# A nanobody against a DUF2750 domain-containing protein

Target sequence, from a DUF2750 domain-containing protein of Salinisphaeraceae: MDDTENANTRAERFLREAADNQQVWGLTDGDGWAVCGDDDITTVVLWSQRPEAEAALPRFPGYATAAIEFVTLVEAILPALARHGVWVGANLTPELAGLDLDPEELRAALQDSRS

Starting nanobody sequence: QVQLQESGGGLVQAGGSLRLSCAASGNISSLVIMGWYRQAPGKERELVASILLSGYTTYADSVKGRFTISRDNAKNTVYLQMNSLKPEDTAVYYCAADDRLLFDLGLSNPSKVRYWGQGTQVTVSS

The two are predicted to dock like this:
């Protein structure tokens, strides 16, 4: 059994902390952002806190954490994800469990959290 | 590790058609982008067409209206239907794919592409 977070509270924390911190953390190999997923959905993995992103590194050999500025996430990355048909895994566990979020809906939610 | 295997190349007369196929195999995660490059003798490798998971496509100006890229995500296969072929289309055609969200989206930079096929020759005679 998990601590005090479930998939919904992990996603809600991502929204709040991304806005509070004005940045999020992805995994990169220098040329692109890491994705994961199954046969149905491809997902880019992002965390609101660096230590959580670091906890996932064993599943992504050759990758490192990199900060993504909030404005860059909202204005560039999320629209690009929508164009690619790629979803967002926000604050996934180190085992990469959690919700797959629609990038257009996530963008709208992040824009609302600014107000 | 992903391996790409092209098929469908050959010799065809000008005005003819060919269909190239490229199947991905191995330890396959989702291929975020797949596409075709070509290299004619004495020329640089150039992007011909690319296709994203969503089905969004990009074409080189020289092939627009004549070539159609498509993909079957269930089979991890990309196709290039080449119609109205011209002698200028003569080249080795390379399948390309990447399982990352590349930073330079929509830009043709073959040095950044992770997976390549061995190439298949297309020769268009006049």

The site on the target had two acidic stretches, one around Asp29 and Asp31 and the other from Asp38 to Asp40, leading into Ile41 and Thr42. It also included the hydrophobic Trp33, Val35 and Val86, and a helix bearing Ala80, Leu81, Arg83 and His84. The binder met this surface with all three of its recognition loops, CDR1, CDR2 and CDR3.

All structures and binding effects described here came from computation, not from experiment. Each design was made from the running best and compared with it.

## The central CDR3 contact

The first design combined S54L with L101I and ranked far lower than the starting nanobody. The binder's Ser54 had hydrogen-bonded to the target backbone at Arg83 and His84. Its Leu101 had shared a backbone hydrogen bond with the target's Trp33 while resting against Trp33, Leu81 and His84. The variant could not be placed reliably, and either the lost hydroxyl or isoleucine's branching near the backbone may have been responsible.

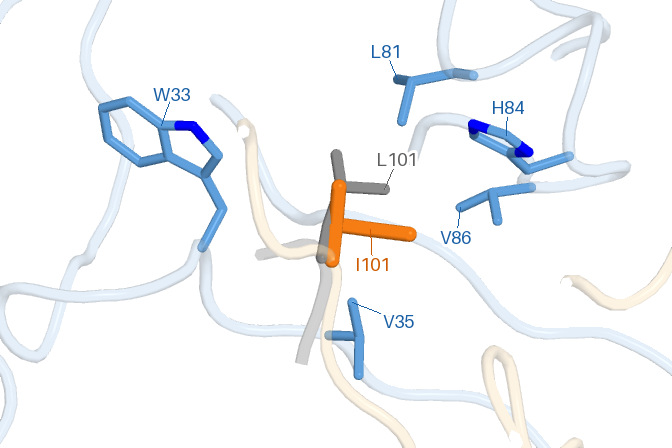
L101I is shown with the old side chain in gray, the new one in orange, and target residues including Trp33, Leu81 and His84 in blue. Throughout, dashed lines are the polar contacts of just the one model drawn; a bond that most other predictions lack is treated as absent in the text.

Y56F with L101M was computed to be strongly unfavorable. The binder's Tyr56 had lain against the target's Arg83, and phenylalanine kept its ring without the hydroxyl. Methionine kept position 101 hydrophobic but made it longer and more flexible. Although both replacements were conservative, no dependable complex emerged.

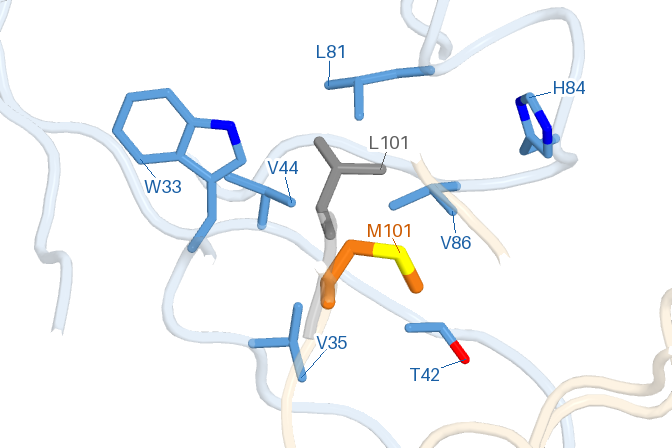
L101M is shown among the target's Trp33, Val35, Leu81, His84 and Val86.

Together, R100I and L101K were expected to hurt greatly. The binder's Arg100 had formed salt bridges with the target's Asp29 and Asp31. The pair in effect moved a positive charge one position along, from acidic partners toward hydrophobic ones, which plausibly explained the lack of a clear binding mode.

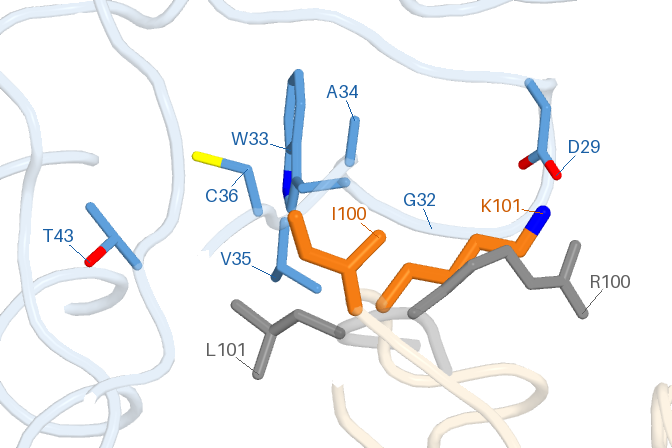
R100I and L101K are laid onto the earlier design's pose near the target's Asp29, Trp33 and Val35.

## CDR1 and the outer CDR3 contacts

The design carrying S30N and K112T ranked higher and became the running best. In CDR1, Asn30 kept serine's hydrogen bond and packing with the target's Thr42 and also reached Val35 and Cys36. In CDR3, Thr112 still touched the target's Asp31 but gave up lysine's salt bridge. That bridge thus appeared dispensable here, although neither replacement could be credited alone.

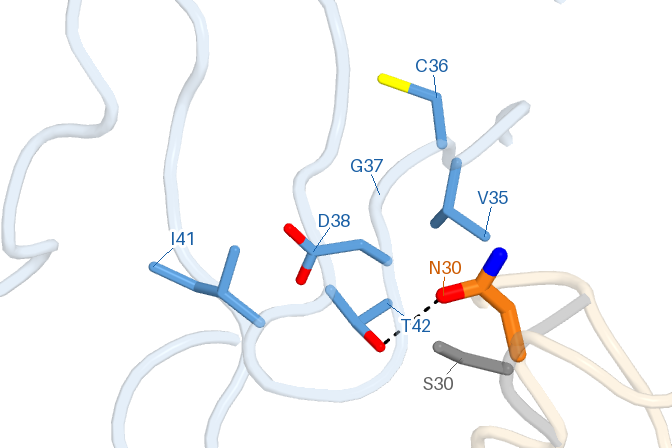
S30N is shown beside the target's Val35, Cys36 and Thr42.

Next came the reversion N30S with L105F, a pair that was computed to be favorable. The binder's restored Ser30 now hydrogen-bonded to the target backbone at Asp38, in place of asparagine's contacts. In CDR3, Leu105 had touched the target's Ala80 and His84, with a backbone hydrogen bond to the latter. Phe105 lacked that bond but extended the packing to Leu81, suggesting that the broad ring covered the helix better.

Other contacts shifted too. The binder's Val32 moved from the target's Val35 and His84 to Thr42, its Leu53 gained Asp39 and Asp40, and its Leu52 left Arg83. The running best now carried L105F and K112T.

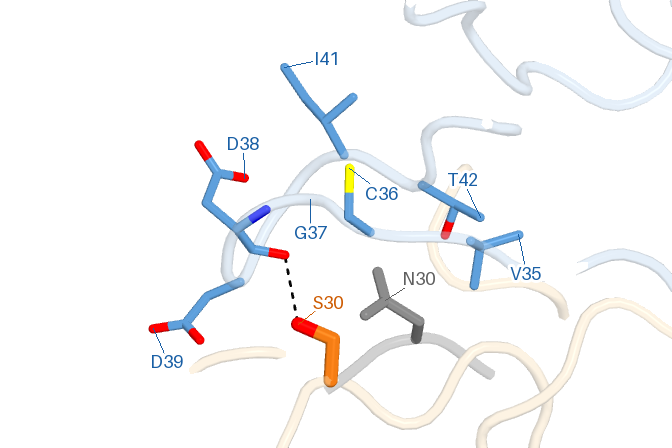
N30S is shown near the target's Val35, Asp38 and Thr42.

## The Asp29 to Trp33 loop and its surroundings

T112Y with R114Y ranked far lower. The binder's Thr112 had rested on the target's Asp31, while its Arg114 only grazed Asp29. The variant's position was uncertain, but two bulky rings may have crowded this acidic loop, and a positive charge near it was lost.

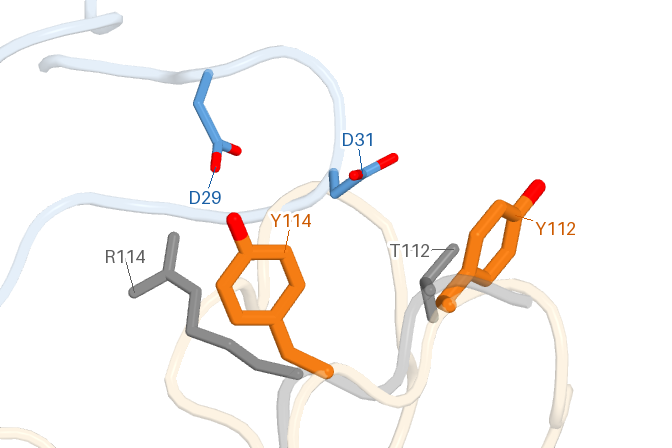
T112Y and R114Y are laid onto the earlier design's pose beside the target's Asp29 and Asp31.

On its own, R100Q was expected to hurt severely. Glutamine remained long and polar, but could not reproduce the salt bridges from the binder's Arg100 to the target's Asp29 and Asp31, and no reliable complex was found. This single replacement suggested that the loop needed a positively charged partner.

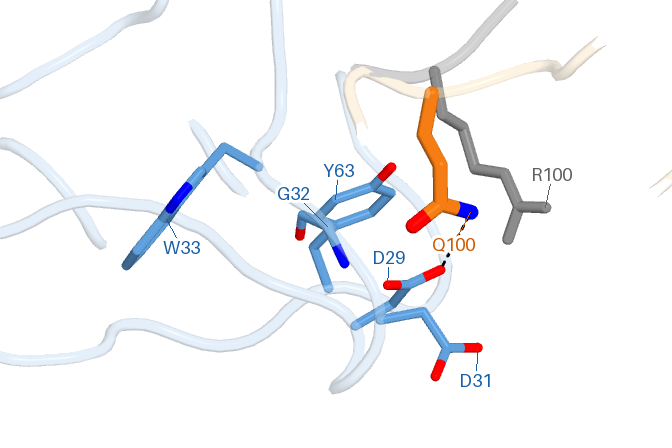
R100Q is shown with the target's Asp29, Asp31, Trp33 and Tyr63.

Pairing Y56F with L101S was computed to be highly unfavorable. In the running best, the binder's Tyr56 lay against the target's Arg83 and His84, and its Leu101 against Val35 and Val86, still bonded to the Trp33 backbone. Serine was probably too small and polar for that patch, though the variant had no trustworthy placement and the effect of Y56F was not separated.

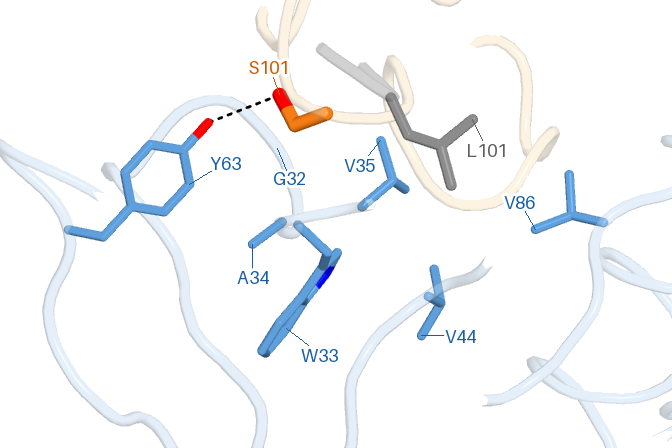
L101S is shown among the target's Trp33, Val35 and Val86.

A design with L53W and F103Y ranked much lower. The binder's Leu53 had touched the target's Asp39, Asp40 and Ile41. Its Phe103 had lain along the target from Gly30 to Trp33, sharing a backbone hydrogen bond with Asp31. Glycines let a ring approach closely, so an added hydroxyl may not have fitted, but tryptophan's bulk could equally explain why the model did not settle.

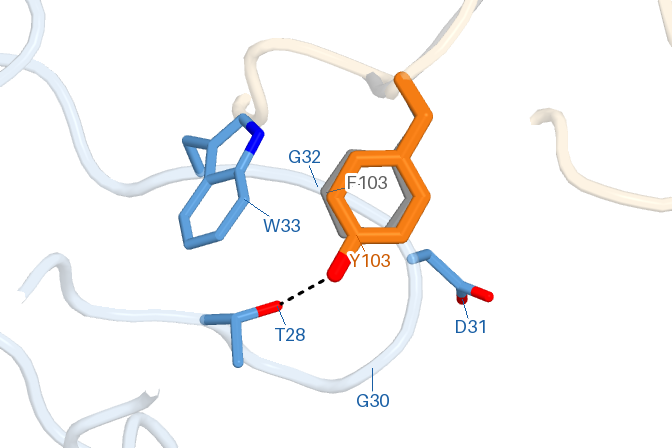
F103Y is shown against the target's Thr28 and Gly30 to Trp33.

R100D and L101Y were jointly expected to hurt a great deal, and yielded no credible complex. Aspartate put a negative charge where the binder's arginine had paired with the target's Asp29 and Asp31. Tyrosine put a large ring where leucine had fitted against the target's Val35 and Val86. Repulsion and crowding were both plausible causes.

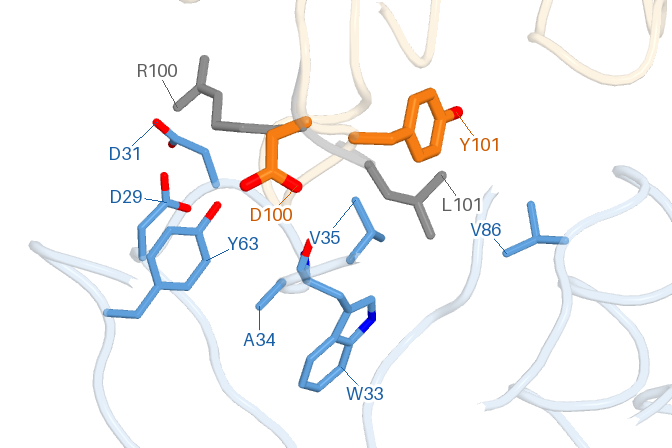
R100D and L101Y are laid onto the earlier design's pose near the target's Asp29, Asp31, Val35 and Val86.

## The helix around His84

The combination of L52R and F105L was computed to be very unfavorable. The binder's Leu52 and Phe105 had both touched the target's His84, with the ring also covering Ala80 and Leu81. A long charged side chain and a smaller hydrophobic one may have disrupted this packing, but the new geometry was too uncertain to tell.

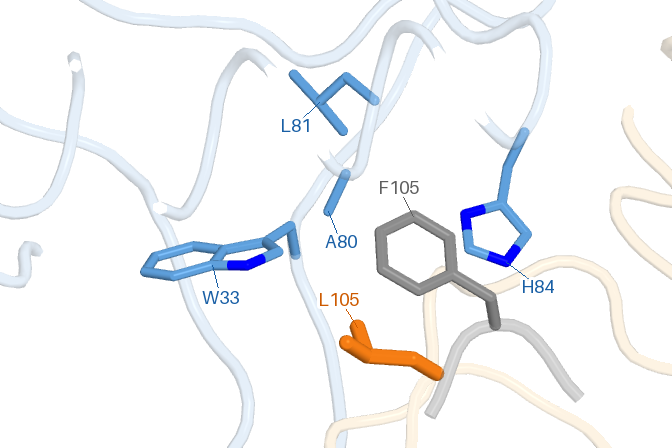
F105L is laid onto the earlier design's pose beside the target's Trp33, Ala80, Leu81 and His84.

F105I alone ranked far below the running best, with no dependable binding mode. Isoleucine preserved the hydrophobic character of the binder's Phe105 but not its broad, flat face. Shape and reach therefore seemed to matter against the target's Ala80, Leu81 and His84.

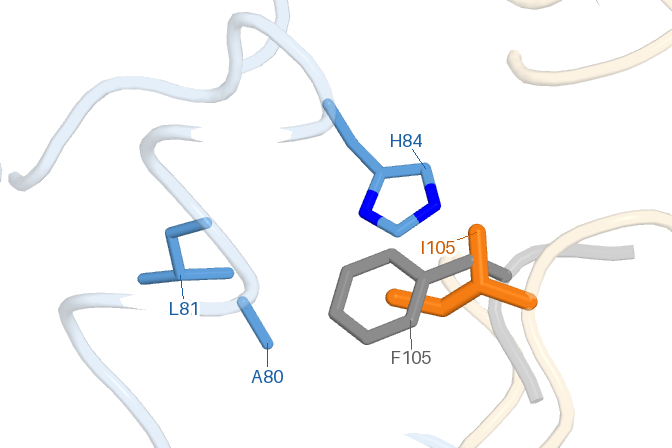
F105I is shown against the target's Ala80, Leu81 and His84.

In CDR2, L52E with Y56K was expected to hurt. The binder's Glu52 kept leucine's contact with the target's His84 and added a hydrogen bond to it, while Lys56 touched His84 but lost tyrosine's contact with Arg83. Elsewhere, the binder's Leu101 traded the target's Val35 for Trp33, its Ser54 left Gly85, and its Arg114 gained a salt bridge to Asp29. The new polar bonds apparently did not make up for the altered packing, or for placing lysine near arginine.

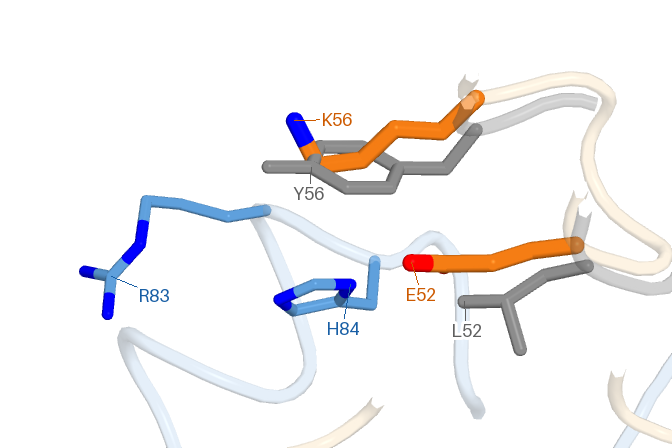
L52E and Y56K are shown with the target's Arg83 and His84.

Tried by itself, the reversion F105L was computed to be strongly unfavorable. Leucine touched the target's Ala80 and His84 and recovered its backbone hydrogen bond to His84, but did not reach Leu81. The binder's Val32, Arg100 and Leu101 gained some packing, whereas its Leu53 lost the target's Asp39 and Asp40 and its Ser54 lost Gly85. This design isolated the value of Phe105, which may also have helped to seat CDR2.

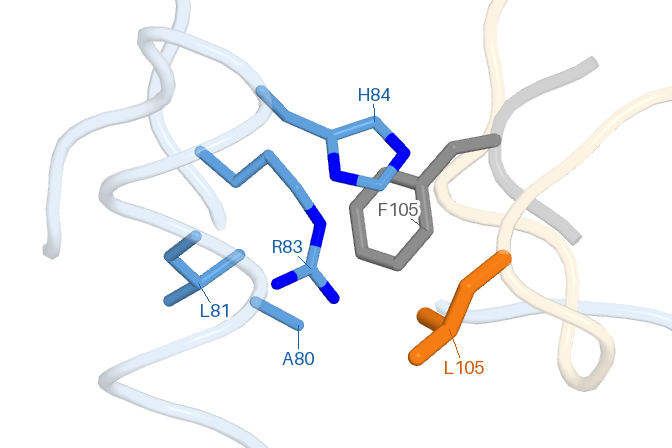
F105L is shown beside the target's Ala80, Leu81, Arg83 and His84.

## The Asp38 to Thr42 edge and the hydrophobic contacts

The single replacement L53S ranked about level with the running best and was not kept. Serine exchanged leucine's packing against the target's Asp39, Asp40 and Ile41 for a hydrogen bond to Thr42. Meanwhile the binder's framework residue Asn73 met the target's Asp39 and hydrogen-bonded to Asp40. The gains and losses seemed to cancel.

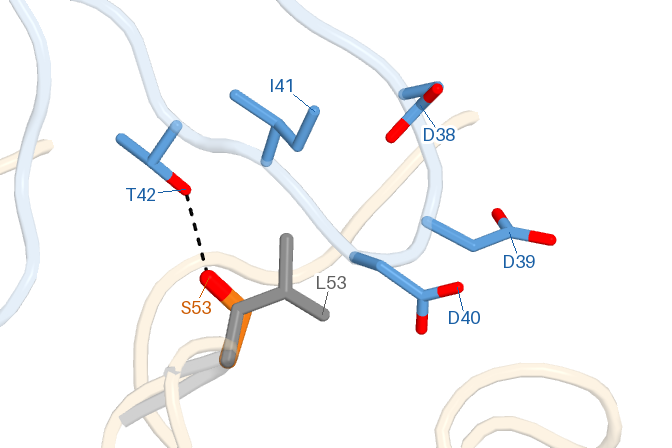
L53S is shown along the target's Asp38 to Thr42.

V32A together with F105P was expected to hurt badly. Alanine shortened the binder side chain that had touched the target's Thr42, while proline removed the aromatic ring from the helix contact and constrained the CDR3 backbone. The variant could not be positioned with confidence. That fitted the other losses of Phe105, though V32A may have contributed.

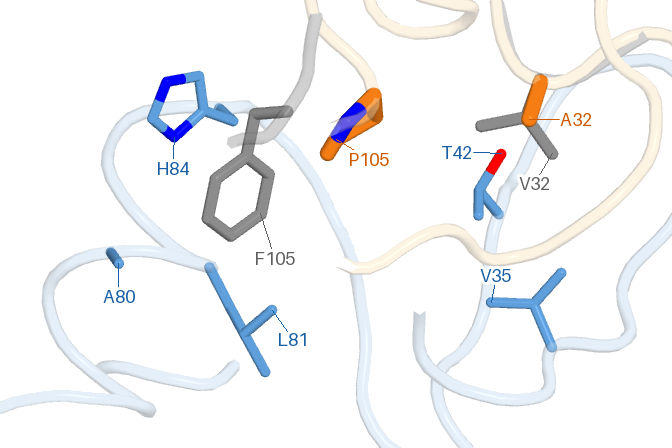
V32A and F105P are laid onto the earlier design's pose near the target's Thr42, Ala80, Leu81 and His84.

L53K was computed to be favorable and entered the running best. The binder's Lys53 retained leucine's packing against the target's Asp39, Asp40 and Ile41, and added hydrogen bonds to the backbone of Asp38 and Ile41. Where serine had traded packing for a polar bond, lysine offered both, and its positive tip probably suited the run of aspartates.

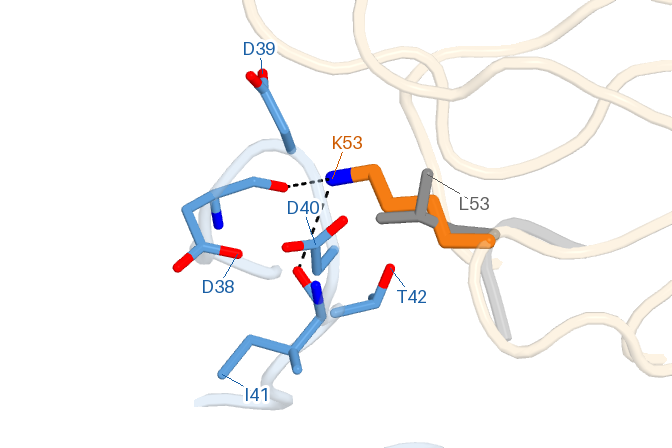
L53K is shown along the target's Asp38 to Thr42.

With L101M and F103L, the design ranked far lower and had no well-defined placement. The binder's Leu101 had fitted against the target's Val35 and Val86, and its Phe103 along Gly30 to Trp33, each also making a backbone hydrogen bond. Both replacements stayed hydrophobic, so side-chain shape probably mattered at one or both positions.

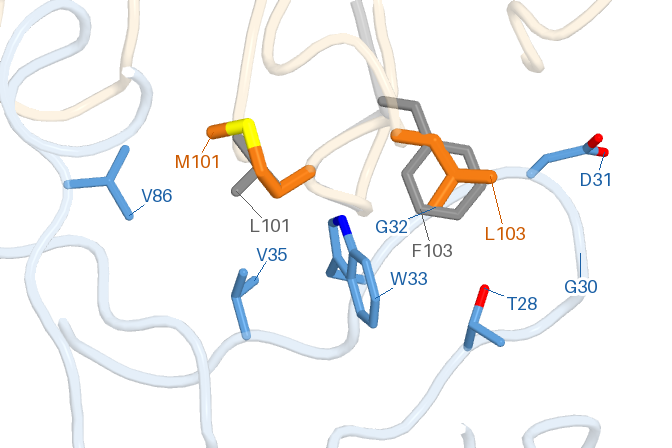
L101M and F103L are shown with the target's Gly30 to Trp33, Val35 and Val86.

## The whole interface

The best design overall carried L53K, L105F and K112T. It ranked far higher than the starting nanobody, and its interface was predicted with confidence.

Final sequence: QVQLQESGGGLVQAGGSLRLSCAASGNISSLVIMGWYRQAPGKERELVASILKSGYTTYADSVKGRFTISRDNAKNTVYLQMNSLKPEDTAVYYCAADDRLLFDFGLSNPSTVRYWGQGTQVTVSS

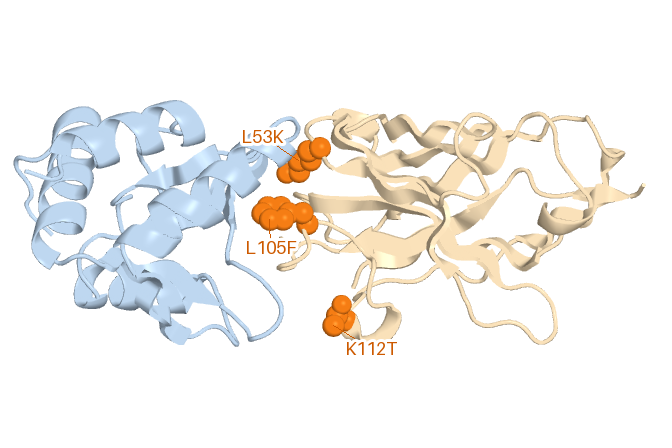
The final complex is shown with the target in pale blue, the binder in pale orange, and the side chains that differ from the start as orange spheres.

The predictions favored a binder anchored through CDR3. The clearest evidence supported a positive Arg100 facing the target's Asp29 and Asp31, and an aromatic Phe105 covering the target's Ala80, Leu81 and His84. The binder's Leu101 and Phe103 combined hydrophobic packing with backbone pairing. Every design that altered them ranked far lower, although each carried a second replacement.

In CDR2, the predictions favored a long, positive Lys53 toward the target's Asp38 to Ile41. Paired replacements also argued, less directly, for keeping the binder's hydrophobic Leu52, small polar Ser54 and aromatic Tyr56 by the helix, while threonine sufficed at position 112. The changes to avoid, as computed, were removing or reversing the charge at 100, giving up the aromatic ring at 105, charging 52 and 56 together, and placing tyrosines at both 112 and 114.